Target, a plasmid maintenance system killer family protein from unclassified Cyanobacteriota: MIRSAGDKRTKRFLEGDRVKECEQISRKAQLLLRQLNRAKTLQDVSSPRYNRLHQLKGELKEFYSLSIDKQYRIIFRWDSENGDAHDVGITDYH

Starting binder, a nanobody (VHH): QVQLVESGGGLVQAGGSLRLSCAASGRLFRTYAIAWFRQAPGKEREFVAAVNRGGRTEYADSVKGRFTISRDNAKNTVFLQMNSLKPEDTAVYYCAAGFLFSGARKPDYLSYWGQGTQVTVSS

In silico complex, binder last:
Amino acid sequence: MIRSAGDKRTKRFLEGDRVKECEQISRKAQLLLRQLNRAKTLQDVSSPRYNRLHQLKGELKEFYSLSIDKQYRIIFRWDSENGDAHDVGITDYH
Amino acid sequence: QVQLVESGGGLVQAGGSLRLSCAASGRLFRTYAIAWFRQAPGKEREFVAAVNRGGRTEYADSVKGRFTISRDNAKNTVFLQMNSLKPEDTAVYYCAAGFLFSGARKPDYLSYWGQGTQVTVSS
């Protein structure tokens, strides 16, 4: 379950507010966020393969990434003990 | 949540150089794009430069070639090296953070802001 957003803009988006900066990806992002919110394990978001679930490297190793498209991704910290996602953010590759 | 603290501002003669630092607290620093903005008296806050978490940069045309933004993720710090300073560079400089690098030119897209550091360039 999603427990926290990593910034104020993502928090507004998760609360159902229209966020102009995310408008072009809003539908895909909402579908992924609903899947993440229902997840009990990371495997629950590993399918379909175009989600491209992977762990970030180095000092971000607590974080995982899900692809929205070629430019945008969802990042989050995963608590495997409770099945919760924290610090959820919509970010871009560029 | 994250806290941003700017430092390195001061008084410098035209043609001189100054290095600003933006120190961040919290584990999310490395996930953010970081931007510098500046605000001169009586003017609106304007974009200066930005760097994404992967090191890609953007610059305002007015500073391109003179200013260099960089980040040191080991120190949780972003730097703005300002060379060939001009009196028109005089402003309060702010660092700001958000997840969207593509939106870093717009103040409304940035969720967290530092308190600012004064840069004064004398002729």
């Amino acid at each position: 379950m999603i427990r926290s957003a990593g910034d104020k803009r993502t928090k507004r988006f998760l609360e159902g507010d229209r966020v102009k900066e995310c408008e072009q990806i809003s539908r895909k992002a909402q579908l992924l966020l609903r899947q993440l919110n229902r997840a009990k394990t990371l495997q629950d978001v590993s399918s379909p393969r175009y989600n491209r679930l992977h762990q970030l490297k180095g000092e971000l190793k607590e974080f995982y990434s899900l692809s929205i498209d070629k430019q945008y991704r969802i990042i989050f910290r995963w608590d495997s003990e409770n099945g919760d996602a924290h610090d959820v953010g919509i970010t871009d590759y560029h | 949540q994250v806290q941003l603290v700017e430092s390195g501002g001061g008084l410098v003669q035209a043609g001189g150089s100054l290095r600003l630092s933006c120190a961040a607290s919290g584990r999310l620093f490395r996930t953010y794009a970081i931007a510098w903005f500046r605000q001169a008296p009586g003017k609106e806050r304007e974009f200066v430069a930005a760097v994404n978490r992967g090191g890609r940069t953007e610059y305002a045309d007015s500073v391109k070639g003179r200013f260099t933004i960089s980040r040191d993720n080991a120190k949780n710090t972003v730097f703005l090296q300002m060379n060939s300073l001009k009196p028109e560079d005089t402003a309060v400089y702010y660092c700001a953070a958000g997840f969207l690098f593509s939106g870093a030119r717009k103040p409304d897209y940035l969720s967290y802001w530092g308190q600012g550091t004064q840069v004064t360039v004398s002729s």

The target's site centered on strand residues Phe63, Ile75, Arg77 and Gly89 to Thr91. Around them lay the loops bearing Gly6, Asp7, Glu59, Leu60, Glu62, Tyr72, Asp87, Asp92 and Tyr93, and a helix bearing Lys8 and Arg9. All structures and binding effects here were computed, not measured. Numbering runs sequentially along each chain rather than following an antibody scheme, and every replacement was in the binder.

## Step 1: T31V and R53Q

In CDR1, Thr31 rested on the target's Leu60, Phe63 and Ile75. In CDR2, Arg53 hydrogen-bonded to target Thr91 but lay near the like-charged Arg73. Modeling suggested that with T31V and R53Q the binder gained affinity, and the variant became the running best. Val31 kept Leu60 and Phe63, while Gln53 settled against target Tyr93. Relief of charge repulsion may have helped, though neither replacement was tested alone.

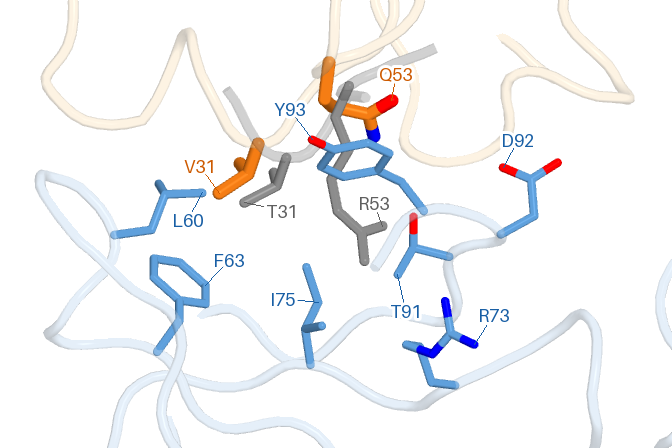
T31V and R53Q, with old side chains gray, new ones orange, and target residues including Leu60, Phe63, Arg73 and Tyr93 blue. In every panel, a dashed line is a polar contact in that particular model; the discussion ignores those that don't recur across predictions.

## Step 2: R27Y and Y112L

Arg27 in CDR1 formed a salt bridge with target Glu62, and Tyr112 in CDR3 hydrogen-bonded to the target's Gly6 backbone. The pair amounted to a predicted downgrade in binding and was dropped. Tyr27 lay against target Phe63 and Arg77, bonding to Arg77 and Asp87, but Leu112 found no stable contact. Losing the Gly6 bond may have outweighed the new interactions.

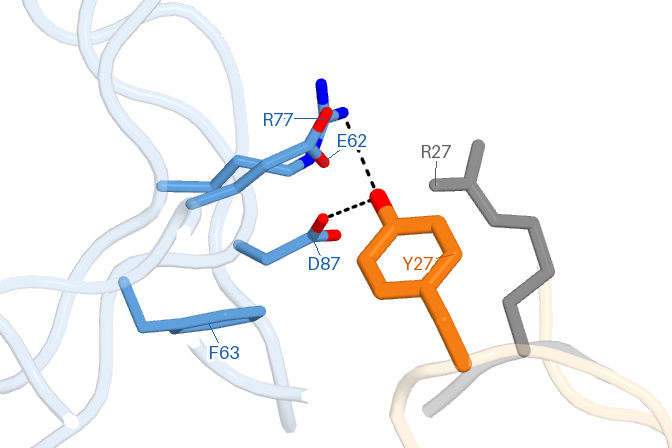
R27Y with target Glu62, Phe63, Arg77 and Asp87.

## Step 3: R27Y and F99Y

Arg27, paired with target Glu62, was replaced again, now alongside CDR3's Phe99, which covered target Gly6, Asp7, Ile75, Gly89 and Thr91. The variant's predicted binding outperformed the running best, and both replacements were carried forward. Tyr27 packed against target Phe63 and Arg77 and hydrogen-bonded to Glu62 and Arg77. Tyr99 preserved the ring's contacts and added a bond to the target's Asp87 backbone. Both tyrosines probably suited surfaces that offered a ring some packing and a hydroxyl a partner.

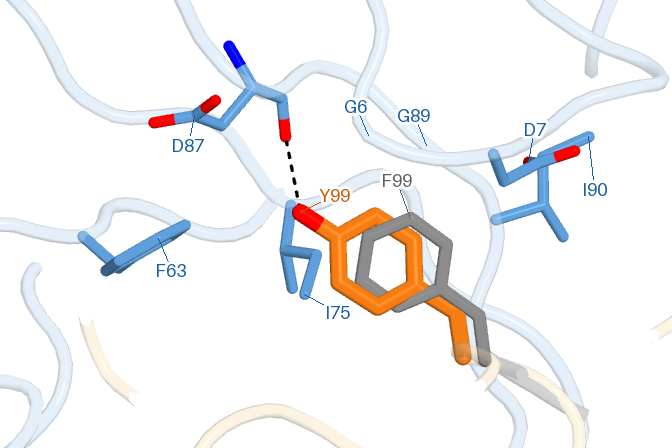
F99Y with target Gly6, Asp7, Ile75, Asp87 and Gly89.

## Step 4: N52L, G54Y and D108T

Asn52 and Gly54 in CDR2 grazed target Tyr93, and Asp108 in CDR3 grazed Lys8. The modeled interaction lost much strength against the running best. Tyr54 reached the target's Leu60 and Lys57 backbone, but Leu52 and Thr108 contributed little, and packing against target Tyr72, Thr91 and Tyr93 was lost elsewhere. Added bulk in CDR2 may have unseated the neighboring residues.

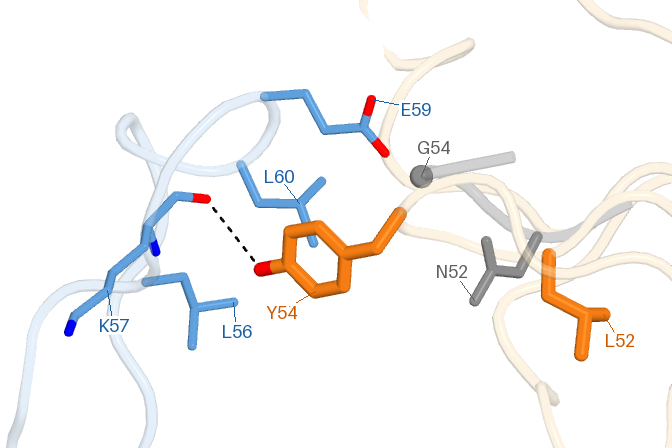
G54Y and N52L near target Lys57, Glu59 and Leu60, with the old binder laid onto the new pose.

## Step 5: Y99R and S111D

Tyr99 spanned the patch from target Gly6 to Thr91, and Ser111 bonded to the target's Lys8 backbone. The model put affinity far lower after these replacements. Arg99 retained the hydrogen bonds but no longer packed against target Ile75, Gly89 or Thr91, while Asp111 sat near the like-charged Asp7. Losing the flat ring and adding repulsion were both plausible costs.

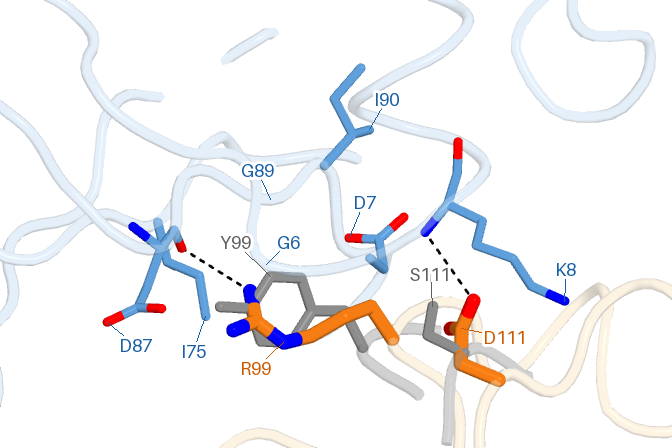
Y99R and S111D with target Asp7, Lys8, Ile75 and Gly89.

## Step 6: R30M and Y109T

Arg30 leaned on target Glu59, and Tyr109 on target Arg9. Modeling suggested that the binder lost affinity upon these replacements. Met30 touched both Glu59 and Leu60, and Thr109 added a hydrogen bond to Arg9, so the contacts did not explain the decline.

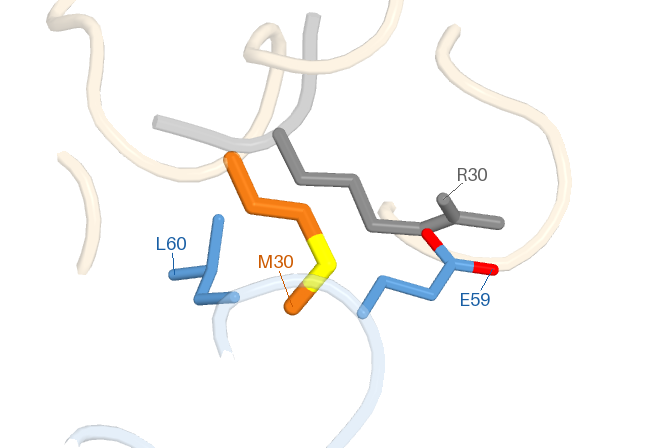
R30M with target Glu59 and Leu60.

## Step 7: S102N and Y109D

Ser102 bonded to target Asp92 through both backbone and side chain, and Tyr109 lay against target Arg9. This pair was a predicted downgrade. Asn102 bonded to target Arg9 and Tyr72 but lost the side-chain bond to Asp92. Asp109 gained a salt bridge with target Arg12 while approaching the like-charged Glu21. Both declines involving position 109 would fit a preference for a ring beside Arg9, though neither isolated it.

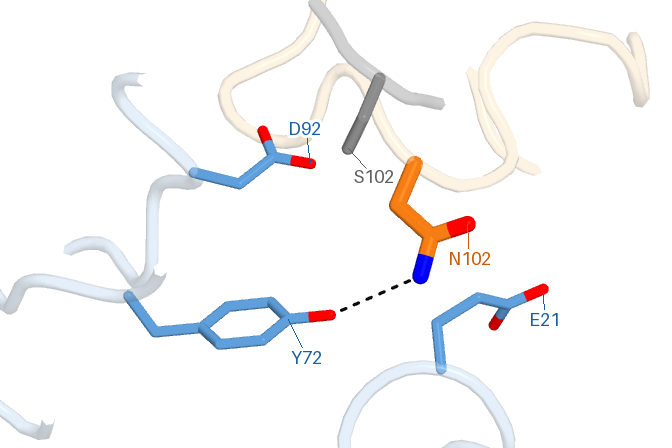
S102N with target Glu21, Tyr72 and Asp92.

## Step 8: G54V, L100R and S111T

Gly54 skimmed target Tyr93, Leu100 nestled among target Tyr72, Ile90, Thr91 and Asp92, and Ser111 bonded to the target's Lys8 backbone. Predicted binding fell far short of the running best. Val54 added nothing, Thr111 lost the bond, and Arg100 hydrogen-bonded to Tyr72 but packed only against Ile90. A long, charged side chain probably fitted this niche less snugly than leucine.

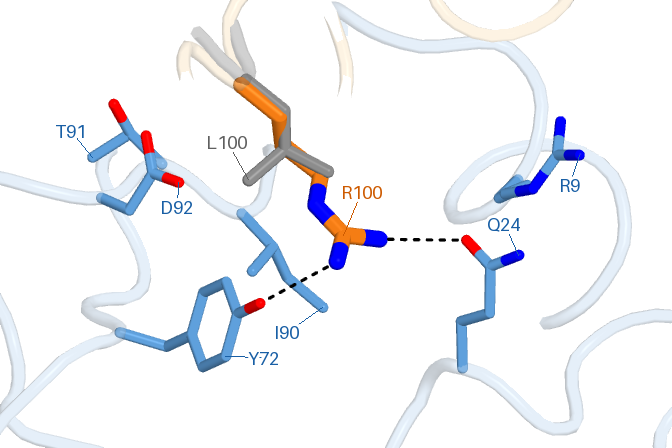
L100R with target Tyr72, Ile90, Thr91 and Asp92.

## Step 9: N52I and Y99L

Asn52 lay at the edge of target Tyr93, whereas Tyr99 covered the Ile75 and Gly89 patch. The interaction was predicted to weaken sharply. No reliable pose emerged, so the new contacts were unknown. Leucine is hydrophobic, but it may have been a poor substitute for a broad ring.

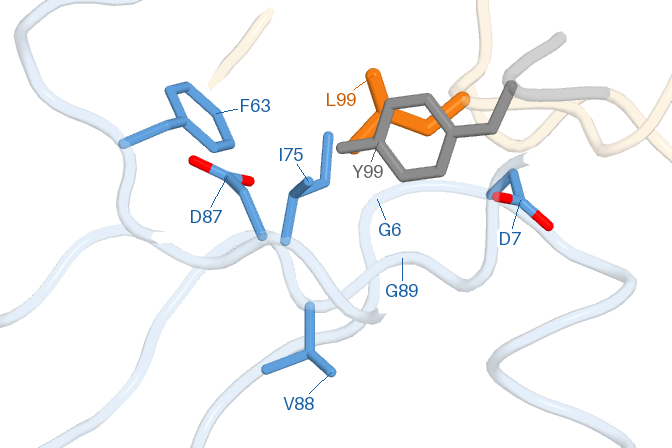
Y99L with target Gly6, Ile75, Asp87 and Gly89.

## Step 10: G54A and S111G

Gly54 brushed target Tyr93, and Ser111 held the target's Lys8 backbone. The model left affinity much lower after these small changes. Ala54 made only glancing contacts, Gly111 lost the hydrogen bond, and Tyr99 stopped packing against target Thr91. The CDR2 loop may have needed glycine's backbone freedom, or the serine bond may have steadied CDR3.

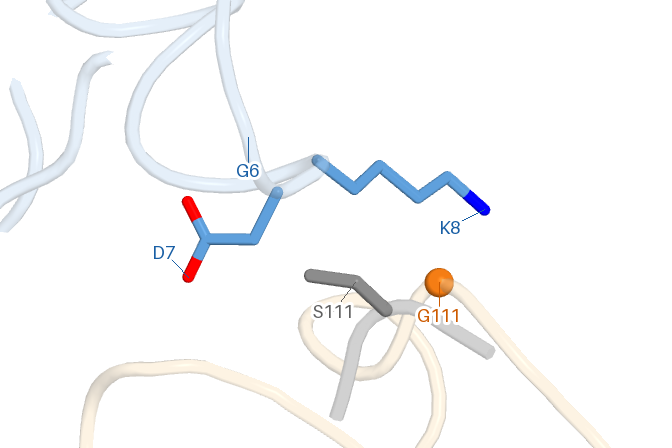
S111G with target Gly6, Asp7 and Lys8.

## Step 11: Q53L, G54I and Y99L

Gln53 bonded to target Thr91 and rested on Tyr93, which Gly54 also grazed. Tyr99 lay over target Ile75 and Gly89. Modeling suggested a large loss of affinity and could not place the binder with confidence. Removing a polar bond, a glycine and a ring together left the cause unresolved.

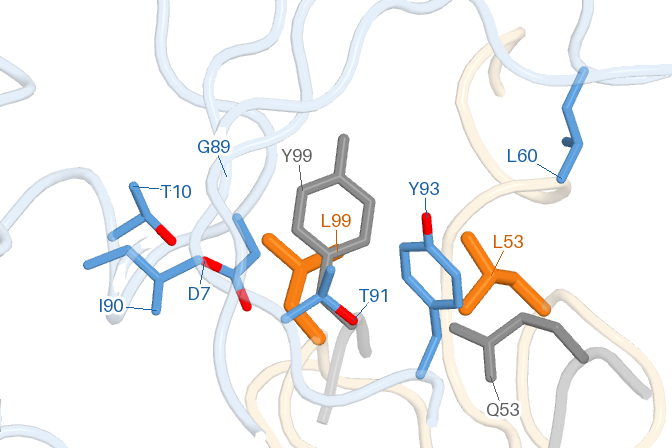
Y99L and Q53L with target Gly89, Ile90, Thr91 and Tyr93.

## Step 12: V31T, Y32R and Q53R

Val31 touched target Phe63, its CDR1 neighbor Tyr32 only brushed target Gly6, and Gln53 engaged target Thr91 and Tyr93. The trio was a predicted upgrade and became the running best. Thr31 packed against target Leu60, Phe63 and Ile75, and Arg53 against Tyr93. Arg32 bonded to the target's Gly6 backbone and formed a salt bridge with Asp87, which Tyr99 also engaged more fully. Because the other two replacements undid step 1, Arg32's charge pairing was the likeliest source of the gain, though it was not isolated.

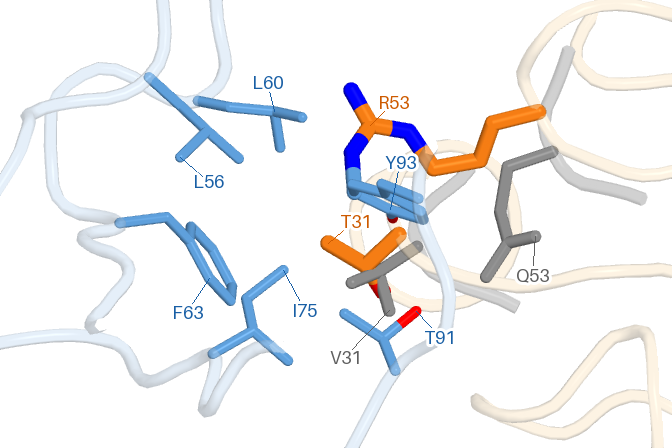
V31T and Q53R with target Leu60, Phe63, Ile75 and Tyr93.

## Step 13: R53Y and Y99N

Arg53 rested on target Tyr93, while Tyr99 covered the central patch and bonded to target Asp87's backbone and side chain. Predicted binding lagged far behind the running best, with no dependable pose. Asparagine can hydrogen-bond, but it probably lacked the ring's reach and surface.

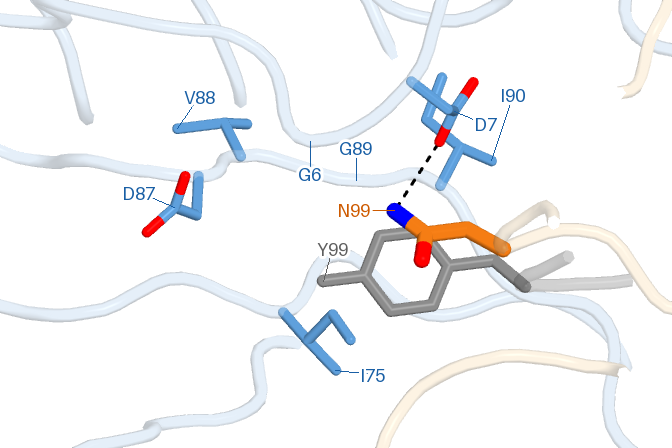
Y99N with target Gly6, Ile75, Asp87 and Gly89.

## Step 14: Y99E and D108E

Tyr99 lay between target Gly6, Ile75 and Asp87, and Asp108 had only fleeting contact with target Lys8. The computed interaction lost a great deal of strength, and the binder's placement was uncertain. Besides removing the ring, Glu99 would probably have brought negative charge near target Asp7 and Asp87.

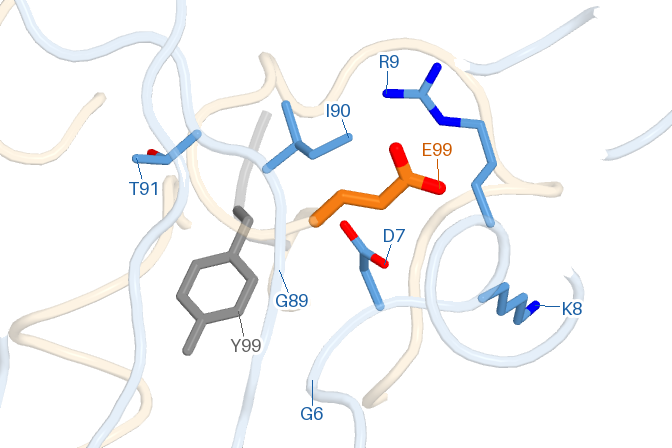
Y99E near target Gly6, Asp7, Gly89 and Thr91, with the variant laid onto the earlier design's pose.

## Step 15: R30L, R53Y and Y112R

Arg30 now formed a salt bridge with target Glu59 and touched Leu60. Arg53 lay against target Tyr93, and Tyr112 skimmed target Gly6 and Asp87. The model put affinity far lower and gave no trustworthy pose. Leucine could not have kept the salt bridge, but either other replacement might also have been responsible.

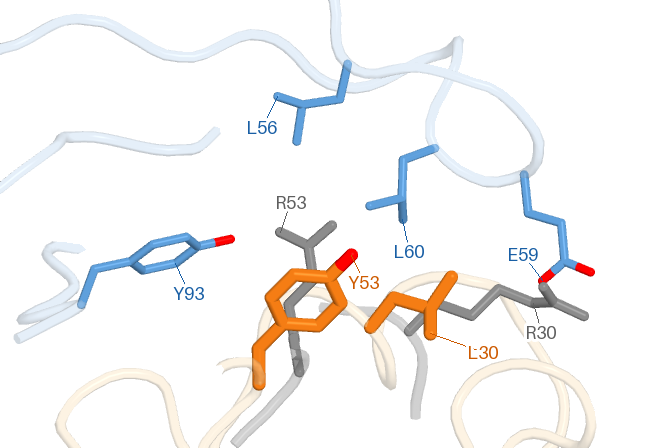
R53Y and R30L with target Glu59, Leu60 and Tyr93.

## Step 16: R53Y and Y99L

Arg53 contacted target Tyr93, and Tyr99 linked target Gly6, Ile75, Asp87 and Thr91. Modeling suggested a steep loss of affinity, again without a settled pose. Each replacement had appeared in other poorly scoring variants, so their effects could not be separated.

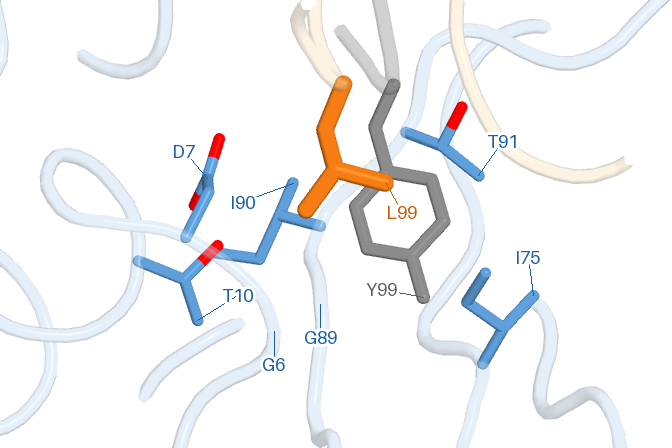
Y99L with target Gly6, Ile75, Gly89 and Thr91.

## Step 17: L100I and F101Y

Leu100 packed among target Tyr72, Ile90, Thr91 and Asp92, and Phe101's backbone bonded to Asp92. These conservative replacements were a large predicted downgrade. The pose shifted, Ile100 traded Tyr72 and Asp92 for target Arg9, and Tyr101 lost the backbone bond. Isoleucine branches closer to the backbone than leucine, which may have disturbed a closely fitted loop.

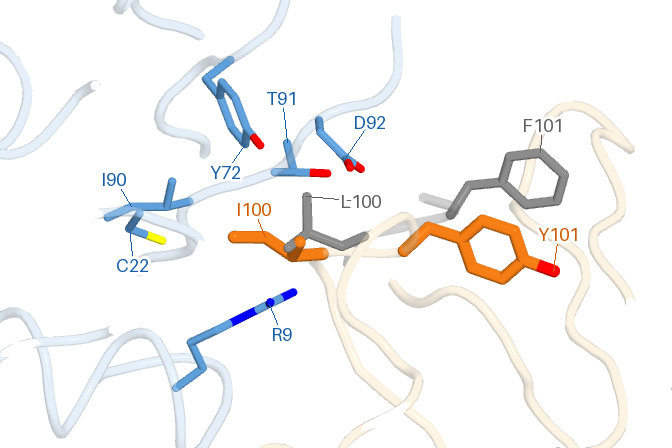
L100I and F101Y with target Arg9, Tyr72, Ile90 and Asp92.

## The final design

The overall best came from step 12: QVQLVESGGGLVQAGGSLRLSCAASGYLFRTRAIAWFRQAPGKEREFVAAVNRGGRTEYADSVKGRFTISRDNAKNTVFLQMNSLKPEDTAVYYCAAGYLFSGARKPDYLSYWGQGTQVTVSS

It differed from the start by R27Y, Y32R and F99Y, and was predicted to bind far better, with a confidently modeled interface.

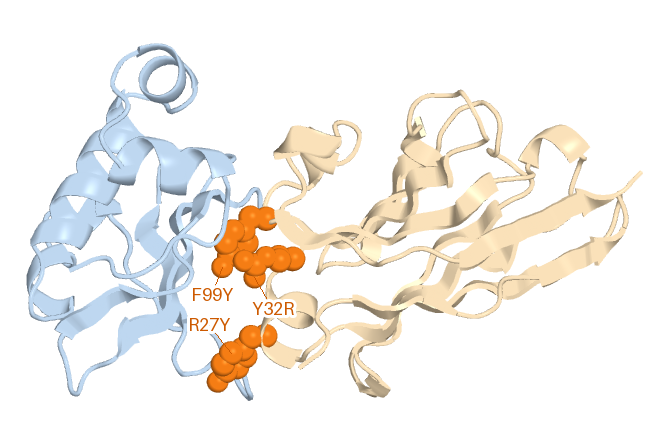
The final complex, with the target pale blue, the binder pale orange, and side chains that differ from the start as orange spheres.

## What this target wants

The predictions favored an interface carried by CDR1 and CDR3. At its center was an aromatic ring at binder position 99, preferably tyrosine, covering target Gly6, Ile75, Gly89 and Thr91 and bonding to Asp87. Beside it, Leu100 filled the niche at target Tyr72 and Ile90, while Phe101's backbone and Ser102 held target Asp92.

In CDR1, they favored tyrosine at 27 against target Phe63 and Arg77, a small side chain such as threonine at 31 near Leu60, and arginines at 30 and 32 facing Glu59 and Asp87. In CDR2, polar arginine or glutamine at 53 suited target Tyr93.

The predictions argued against a nonaromatic residue at 99, reshaping positions 100 and 101, enlarging Gly54, hydrophobic residues at 52 or 53, and acids near the target's acids. They also favored keeping Tyr109, Ser111 and Tyr112. Because replacements always came in groups, these preferences were inferences, best supported at position 99.